Engineer: The target is a DNA replication complex GINS family protein from unclassified Nitrososphaerota.

Target sequence, possibly a single domain: MAEAARISSAQKAGRAGYDLEDVKVTFTADISTSVSGTDVSGREGDVLNLPRWVARALEEGGHARVDEPSMEPELKQAISKENGLDDYQLASLDDHFYVRVQAHLERAPQQKREELGSMLNSLVRSRVSKIARLVISSKLSATNAEKLTIEERSLYEQMRASHDEFVAHATGGAA

Starting binder: SDILFRIAEEILENLEEALEGGFPPEYVMKILEKLKKIVLTDPSLGERLRERVEEFEEEIREEIEEEEEEEREDER

Backbone model:
């Protein structure tokens, strides 16, 4: 059974979904235009929620900036919740958690990138360990699947496929 | 406008590669439907991308139908 999605495919789907989510945008100039059939107008300093891909276009054009809250408190909370659970319990992360953290790191000053990167590595190692333990269990429940990011669900499926293939070969298909 | 086209094309390319790499077509379809609403309501983007978006949508729909047919056979 070699049908598990590549992790790179999950990352690409996750990035596409992330680009389509709304994000807070502050105009840095007066603007009136139509984007995707929607009139976008405002004055310097106005704040709107716009789809991220539209916001990227406005920011690249010099008309707006994307307002992102710091991911540091959310990452610290995720680590704390994860460490407070046992080896078979995962804290919930939304589908785009890793995409959001990586986008934040790309915009952060270098010292902060190193600090947050180390925290992220710690969280990933903890969650991968727990995902590996789930792989050897019977099957992934819907409840546990909802706790995984889009990339982690693909990781689980790849690891499960490899696990099942090995067990079948090692036991001569006795399952 | 050319920036919007480039970004929309990047999103579509990411979805196409996700499907090619085996990502579940139901998730790809959900994301594509969001992109489609934006692309088809913008005349500039729609003129350039509609055919590609609609052809990709049909491809995804066919894969969903094949998966549903296989699931019914496995259950019976």
């Amino acid at each position: 059974m070699a049908e598990a999605a590549r992790i790179s495919s999950a990352q690409k789907a996750g990035r596409a979904g992330y680009d389509l989510e709304d994000v807070k945008v502050t105009f840095t100039a007066d603007i009136s235009t139509s984007v995707s059939g929607t009139d976008v107008s405002g004055r310097e300093g106005d704040v709107l929620n716009l789809p991220r891909w539209v916001a990227r276009a406005l920011e690249e054009g010099g008309h707006a900036r994307v307002d992102e809250p710091s991911m540091e408190p959310e990452l610290k909370q995720a680590i704390s919740k994860e460490n407070g659970l046992d080896d078979y319990q995962l804290a919930s992360l939304d589908d785009h958690f890793y995409v959001r953290v990586q986008a934040h790191l790309e915009r952060a000053p270098q010292q902060k990138r190193e600090e947050l990167g180390s925290m992220l590595n710690s969280l990933v190692r903890s969650r991968v360990s727990k995902i590996a333990r789930l792989v050897i269990s019977s099957k992934l429940s819907a409840t546990n699947a909802e706790k995984l990011t889009i990339e982690e669900r693909s990781l689980y499926e790849q690891m499960r496929a490899s696990h099942d293939e090995f067990v079948a070969h090692a036991t001569g298909g006795a399952a | 406008s050319d920036i919007l086209f480039r970004i929309a094309e990047e999103i579509l390319e990411n979805l196409e590669e996700a499907l090619e790499g085996g990502f579940p077509p139901e998730y790809v379809m959900k994301i594509l439907e969001k992109l489609k609403k934006i692309v088809l309501t913008d005349p500039s983007l729609g003129e350039r991308l509609r055919e590609r978006v609609e052809e990709f949508e049909e491809e995804i729909r066919e894969e969903i139908e094949e998966e549903e047919e296989e699931e019914r056979e496995d259950e019976r």

Analyst: Every structure and binding effect here is computed rather than measured.

Engineer: Step 1 changes the binder by p.Glu17Lys/p.Ile38Val. Glu17 forms a salt bridge with target Lys12, and Ile38 rests on target Ser36 and Trp53. What happens?

Analyst: Predicted binding is about the same, so the starting design remains the incumbent. Lys17 still touches target Lys12 without the salt bridge, and Val38 keeps both partners. The bridge seems dispensable here, although the changes could offset each other.

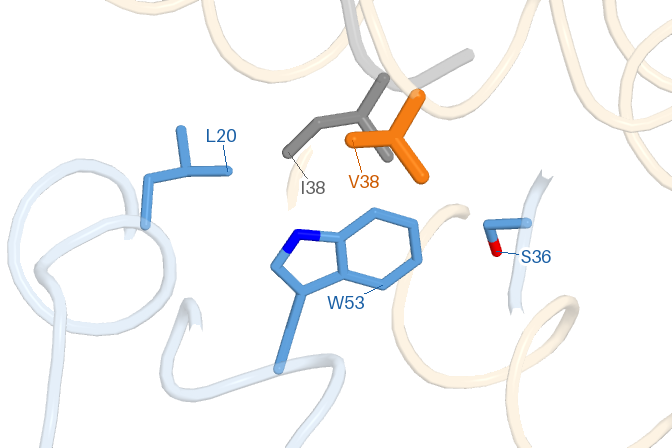
The change p.Ile38Val near target Leu20, Ser36 and Trp53, with the old side chain gray, the new one orange and target residues blue. Each close-up shows one of several predicted models, with close polar atoms joined by dashes; the discussion ignores those that don't recur across predictions.

Engineer: Step 2 is p.Asn14Asp/p.Pro24Lys. Asn14, in helix 1, lies against target Lys12, while loop residue Pro24 has no lasting target contact.

Analyst: Predicted binding is much stronger, and both changes enter the incumbent. Asp14 stays against target Lys12 and adds a salt bridge to Arg15, while Lys24 finds no steady partner. Binder Tyr27 now meets target Ala13 and Ile150, binder Lys34 reaches target Leu20, and binder Ile31 leaves target Ala13. A carboxylate beside basic residues is a plausible cause, but neither change is tested alone.

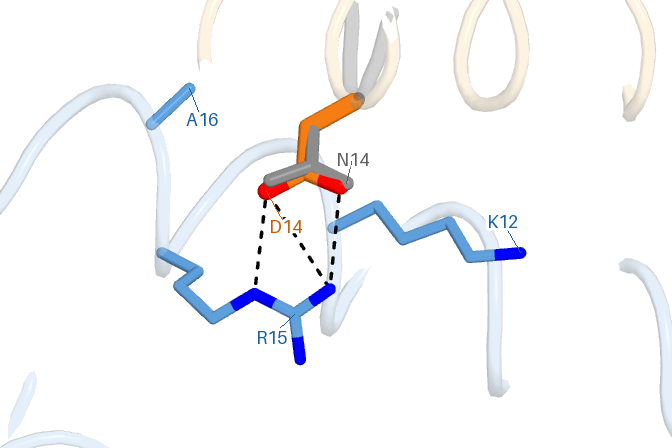
The change p.Asn14Asp beside target Lys12, Arg15 and Ala16.

Engineer: Step 3 is p.Leu4Ile/p.Asp42Gln. Leu4 in helix 1 covers target Trp53, Val54 and Ala57, and loop residue Asp42 hydrogen-bonds to the backbone of target Ser36.

Analyst: Computed binding goes down sharply. Ile4 retains only target Trp53, Gln42 merely grazes the stretch around target Ser36, and binder Leu35 and Leu45 come off that tryptophan. Poorer packing from a beta-branched residue, the missing hydrogen bond, or both could be responsible.

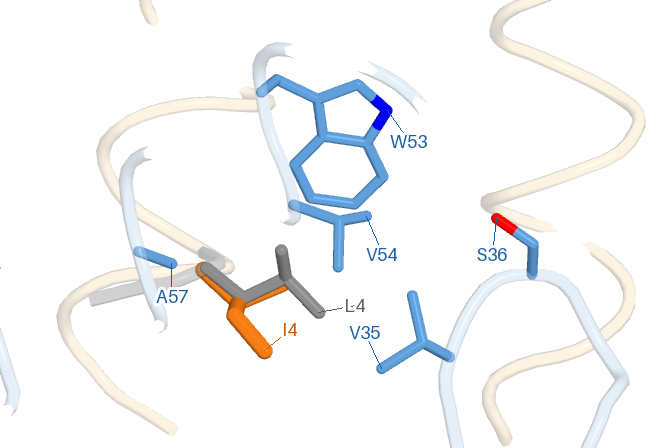
The change p.Leu4Ile with target Val35, Ser36, Trp53, Val54 and Ala57.

Engineer: What about step 4, p.Ile7Gln? Ile7 sits in helix 1 against target Trp53, Arg56 and Ala57.

Analyst: The variant is predicted to bind far more weakly. Gln7 hardly reaches those residues, and binder Ile3 and Arg6 lose target Glu60, although binder Ile11 gains target Leu20. A polar amide is probably a poor replacement for hydrocarbon on this largely nonpolar patch.

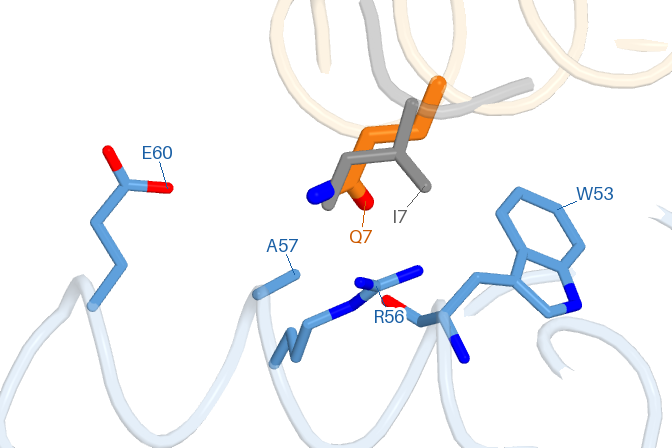
The change p.Ile7Gln facing target Trp53, Arg56, Ala57 and Glu60.

Engineer: Step 5 is p.Ala18Ile. Ala18, late in helix 1, touches target Ser9 and Ala13.

Analyst: This is predicted to destabilize the complex greatly. The binder can no longer be placed reliably, so its new contacts are unknown. The helices likely approach closely enough here to admit a methyl group but exclude a branched side chain.

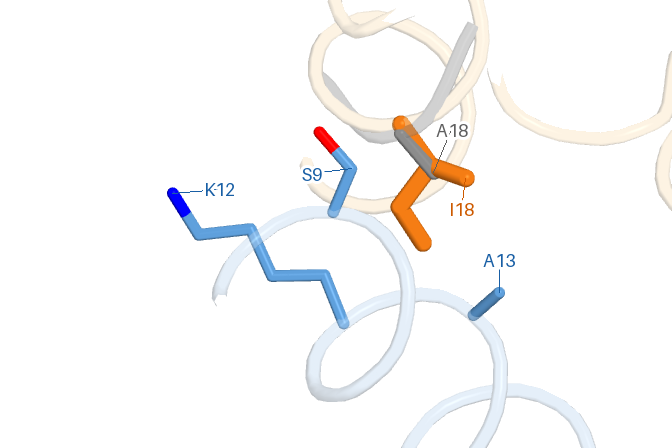
The change p.Ala18Ile, laid onto the earlier design's pose, with target Ser9, Lys12 and Ala13.

Engineer: Step 6, p.Glu17Arg, returns to the glutamate paired with target Lys12. How does it fare?

Analyst: Predicted binding is weaker. Arg17 still lies along the lysine, but like charges replace the salt bridge. Charge reversal may contribute, yet lysine is tolerated here alongside Val38 in step 1, and the contacts do not explain the difference.

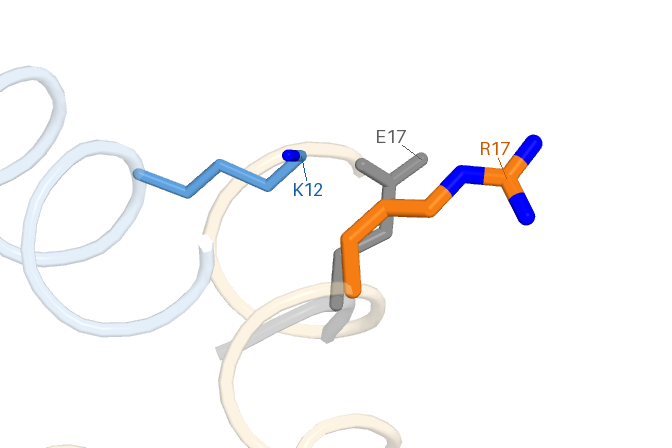
The change p.Glu17Arg next to target Lys12.

Engineer: Step 7 is p.Glu10Gly. Glu10, midway along helix 1, makes a salt bridge with target Arg56.

Analyst: Computed binding goes down steeply. Gly10 has no stable partner, binder Asp14 loses its bridge to target Arg15, and binder Ile3 leaves target Glu60. Besides removing a charge pair, glycine may loosen the helix, which would account for losses on either side.

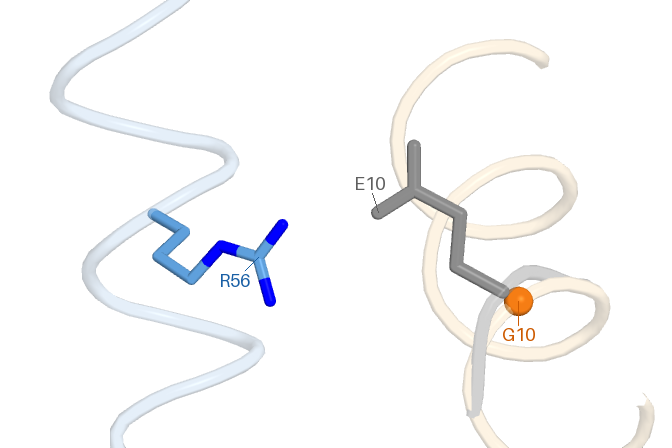
The change p.Glu10Gly opposite target Arg56.

Engineer: Step 8 combines p.Leu15Phe/p.Ala18Asp in helix 1. Leu15 contacts target Ala16, and Ala18 faces target Ser9 and Ala13.

Analyst: The pair is far inferior by the score, and no dependable binding arrangement emerges. Phenylalanine may crowd the helix contact, and aspartate may bury a charge, but their effects cannot be separated.

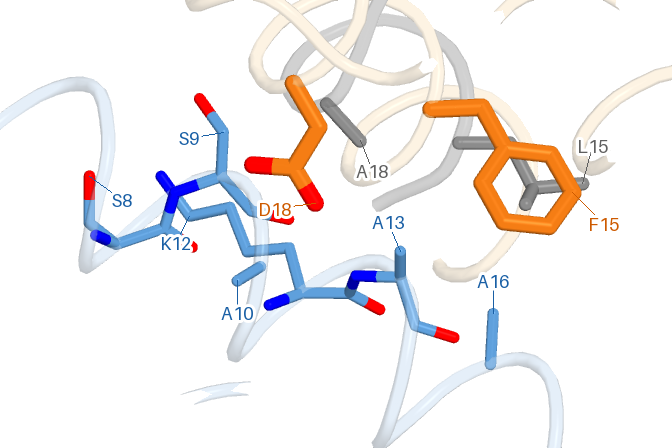
The changes p.Leu15Phe/p.Ala18Asp, laid onto the earlier design's pose, near target Ser9, Lys12, Ala13 and Ala16.

Engineer: Step 9 is p.Ile11Leu/p.Tyr27Val. Ile11 in helix 1 meets target Ala16, Asp19 and Trp53, while Tyr27 in helix 2 meets target Ala13 and Ile150.

Analyst: Predicted binding is much weaker. Leu11 keeps the same partners, whereas Val27 has no steady ones. Binder Ile31 picks up target Ala13, and binder Leu35 loses target Trp53. Losing the aromatic ring's reach is a reasonable explanation, though leucine's different shape may also matter.

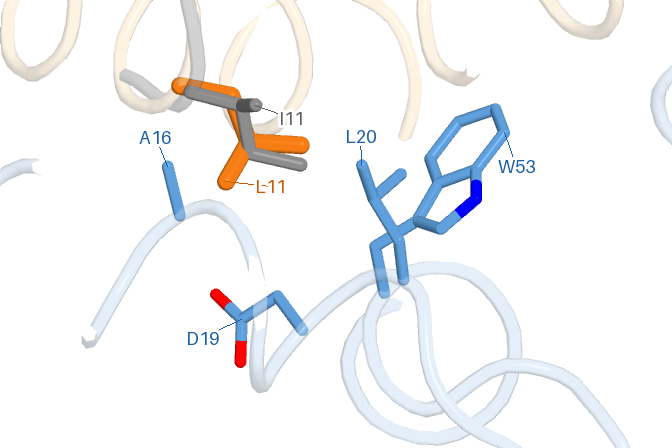
The change p.Ile11Leu among target Ala16, Asp19, Leu20 and Trp53.

Engineer: And step 10, p.Leu4Pro/p.Ile7Val? Both old residues touch target Trp53 and Ala57, with Leu4 also on target Val54 and Ile7 on target Arg56.

Analyst: This design is predicted to bind much more weakly. Pro4 touches target Ser36 and Trp53, and Val7 only the tryptophan. The bridge from binder Asp14 to target Arg15 also disappears. Both side chains probably cover too little of the patch, and proline may distort the start of the helix.

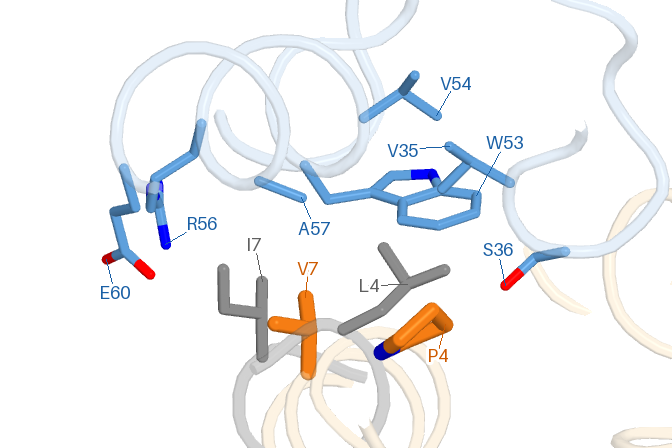
The changes p.Leu4Pro/p.Ile7Val near target Ser36, Trp53, Val54, Arg56 and Ala57.

Engineer: Step 11 is p.Glu10Gly/p.Ile11Val. Glu10 pairs with target Arg56, and Ile11 lies on target Ala16, Asp19 and Trp53.

Analyst: Computed binding goes far down, leaving no trustworthy model of the contacts. Gly10 alone causes a large drop in step 7, so it could suffice here, and valine's part is unclear.

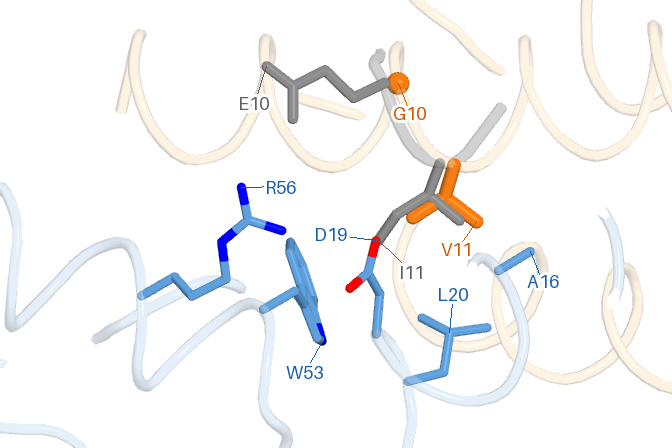
The changes p.Glu10Gly/p.Ile11Val with target Ala16, Asp19, Leu20, Trp53 and Arg56.

Engineer: Step 12 is p.Leu15Phe/p.Gly22Asp. Leu15 rests on target Ala16, while loop residue Gly22 just brushes target Ser9.

Analyst: Together they are predicted to destabilize the complex severely, and the binder's position becomes uncertain. Both variants carrying Phe15 behave this way, which suggests crowding, but it is never tested alone. Replacing glycine could also strain the loop.

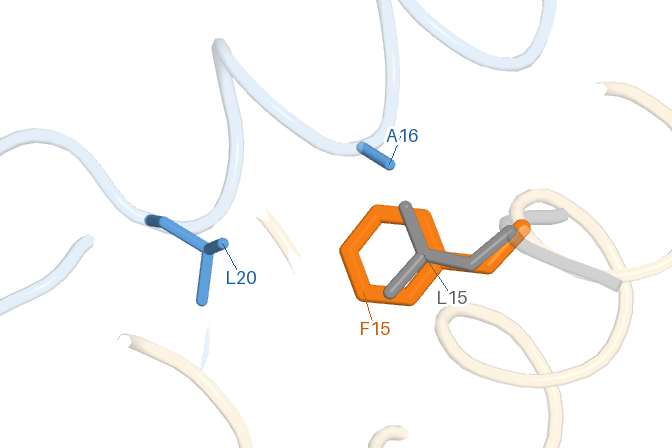
The change p.Leu15Phe beside target Ala16 and Leu20.

Engineer: Step 13 is p.Ile3Phe. Ile3, near the start of helix 1, contacts target Ala57 and Glu60.

Analyst: Predicted binding is far weaker. Phe3 keeps those partners and adds target Arg56, but binder Ile7 loses that arginine, and binder Arg6 loses its salt bridge to target Glu60. The ring appears to gain its contact at its neighbors' expense.

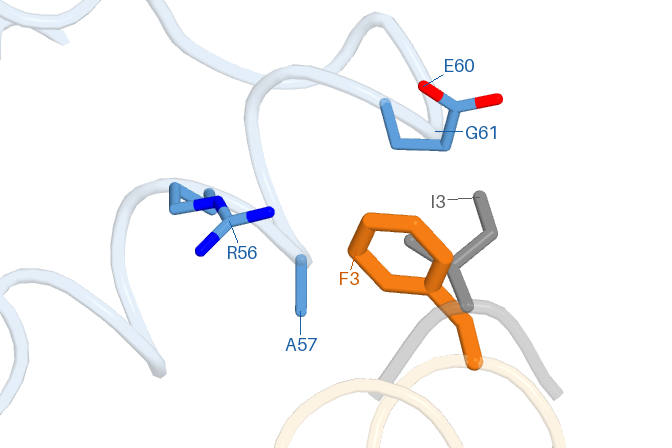
The change p.Ile3Phe against target Arg56, Ala57, Glu60 and Gly61.

Engineer: Step 14, p.Ile7Asp, replaces the isoleucine lying on target Trp53, Arg56 and Ala57. What follows?

Analyst: Computed binding goes down. Asp7 only skims target Trp53, and binder Ile3 and Leu4 both lose target Ala57. This again suggests that position 7 needs nonpolar bulk, though the contacts leave unexplained why aspartate costs less than glutamine.

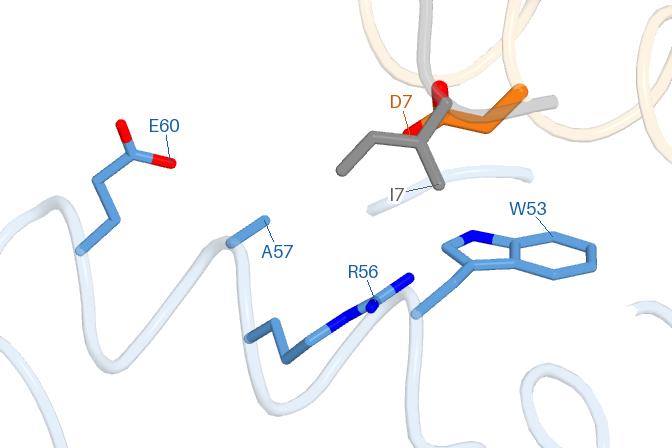
The change p.Ile7Asp facing target Trp53, Arg56, Ala57 and Glu60.

Engineer: Step 15 is p.Ile31Leu. Ile31, in helix 2, touches target Ala16, Gly17 and Leu20.

Analyst: The variant is predicted to bind more tightly, so Leu31 joins Asp14 and Lys24 in the incumbent. It touches target Gly17 and Leu20 but no longer Ala16, while binder Ile11 gains target Leu20. Moving the side chain's branch outward may let both binder helices fit better around that target leucine, and leucine also tends to favor helices.

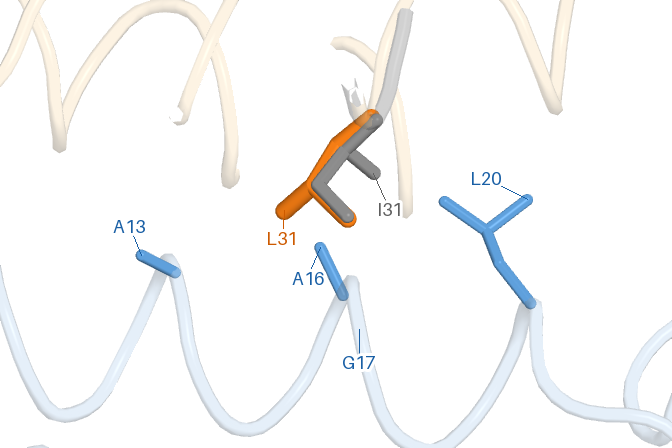
The change p.Ile31Leu with target Ala13, Ala16, Gly17 and Leu20.

Engineer: Step 16 is p.Phe23Tyr. Loop residue Phe23 nestles among target Ala5, Ser9, Ala10, Ala13 and Ile150.

Analyst: Computed binding is essentially unchanged, and the incumbent stays. Tyr23 keeps those partners except target Ala5. Binder Tyr27 loses target Ile150, while binder Leu31 gains target Ala16. The ring presumably does the work, with little net effect from the hydroxyl.

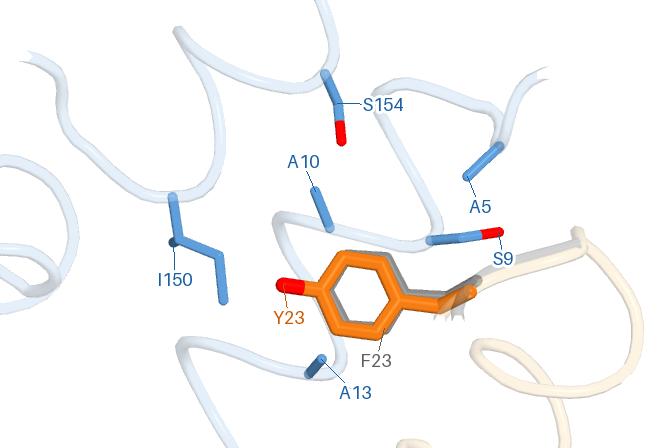
The change p.Phe23Tyr among target Ala5, Ser9, Ala10, Ala13, Ile150 and Ser154.

Engineer: Step 17 is p.Ile11Val alone. In the incumbent, Ile11 contacts target Asp19, Leu20 and Trp53.

Analyst: The designs are about level by the score, so Ile11 remains. Val11 holds the same partners and adds target Ala16, while binder Asp14 comes near the like-charged target Asp19. A smaller nonpolar residue seems adequate, which points toward Gly10 in step 11, although the incumbent has since changed.

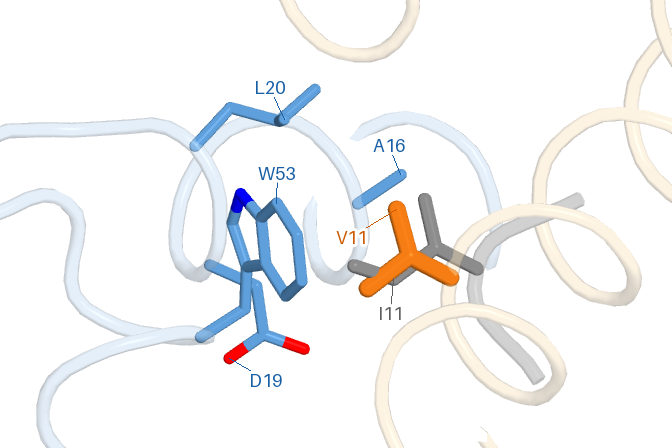
The change p.Ile11Val near target Ala16, Asp19, Leu20 and Trp53.

Engineer: Step 18 is p.Ile38Gln. Ile38, in helix 2, sits against target Ser36, Pro51 and Trp53.

Analyst: Predicted binding holds about steady, and the change is not kept. Gln38 touches target Pro51 and hydrogen-bonds to target Trp53 and the backbone of target Leu20. Binder Val39 gains the tryptophan, while binder Leu4 loses target Val54. The new hydrogen bonds may roughly repay the lost nonpolar packing.

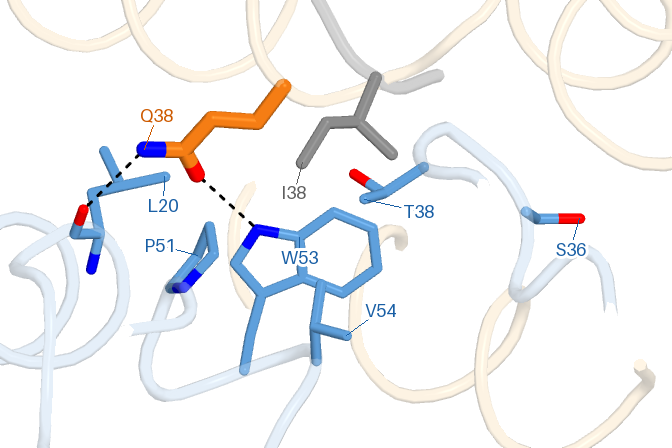
The change p.Ile38Gln with target Leu20, Ser36, Pro51, Trp53 and Val54.

Engineer: Which design is best overall?

Analyst: The incumbent from step 15, carrying p.Asn14Asp/p.Pro24Lys/p.Ile31Leu. Its predicted binding is much stronger than the starting binder's, and its interface is modelled with confidence.

Final binder: SDILFRIAEEILEDLEEALEGGFKPEYVMKLLEKLKKIVLTDPSLGERLRERVEEFEEEIREEIEEEEEEEREDER

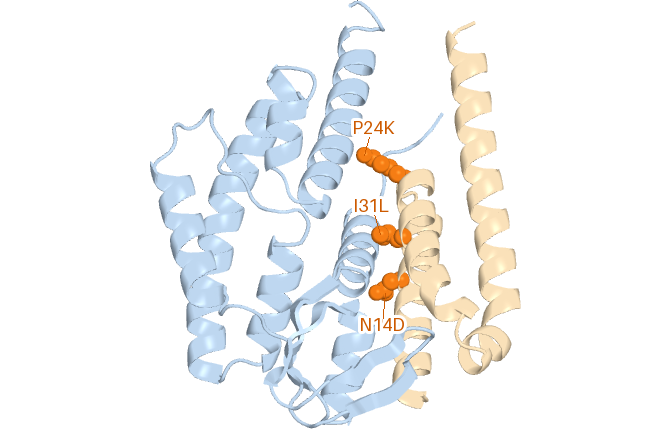
The whole final complex, with the target pale blue, the binder pale orange and side chains that differ from the start as orange spheres.

Engineer: What does this target want from a binder?

Analyst: The predictions favor aliphatic side chains at binder positions 3, 4 and 7, covering the patch around target Trp53 and Ala57. Around target Leu20, they favor isoleucine or valine at binder position 11 and leucine over isoleucine at 31. Near target Ala13, they favor a small residue at binder position 18, an aromatic ring at 23 and possibly another at 27. Acidic binder residues at 10 and 14 appear to suit target Arg56 and Arg15, while binder position 38 accepts either nonpolar packing or glutamine's hydrogen bonds.

On the binder, the predictions disfavor polar residues at 7, glycine at 10, arginine at 17 and extra bulk at 3 or 18. Phenylalanine at 15 and replacements of Leu4, Gly22, Tyr27 or Asp42 also warrant caution, though that evidence comes only from paired changes.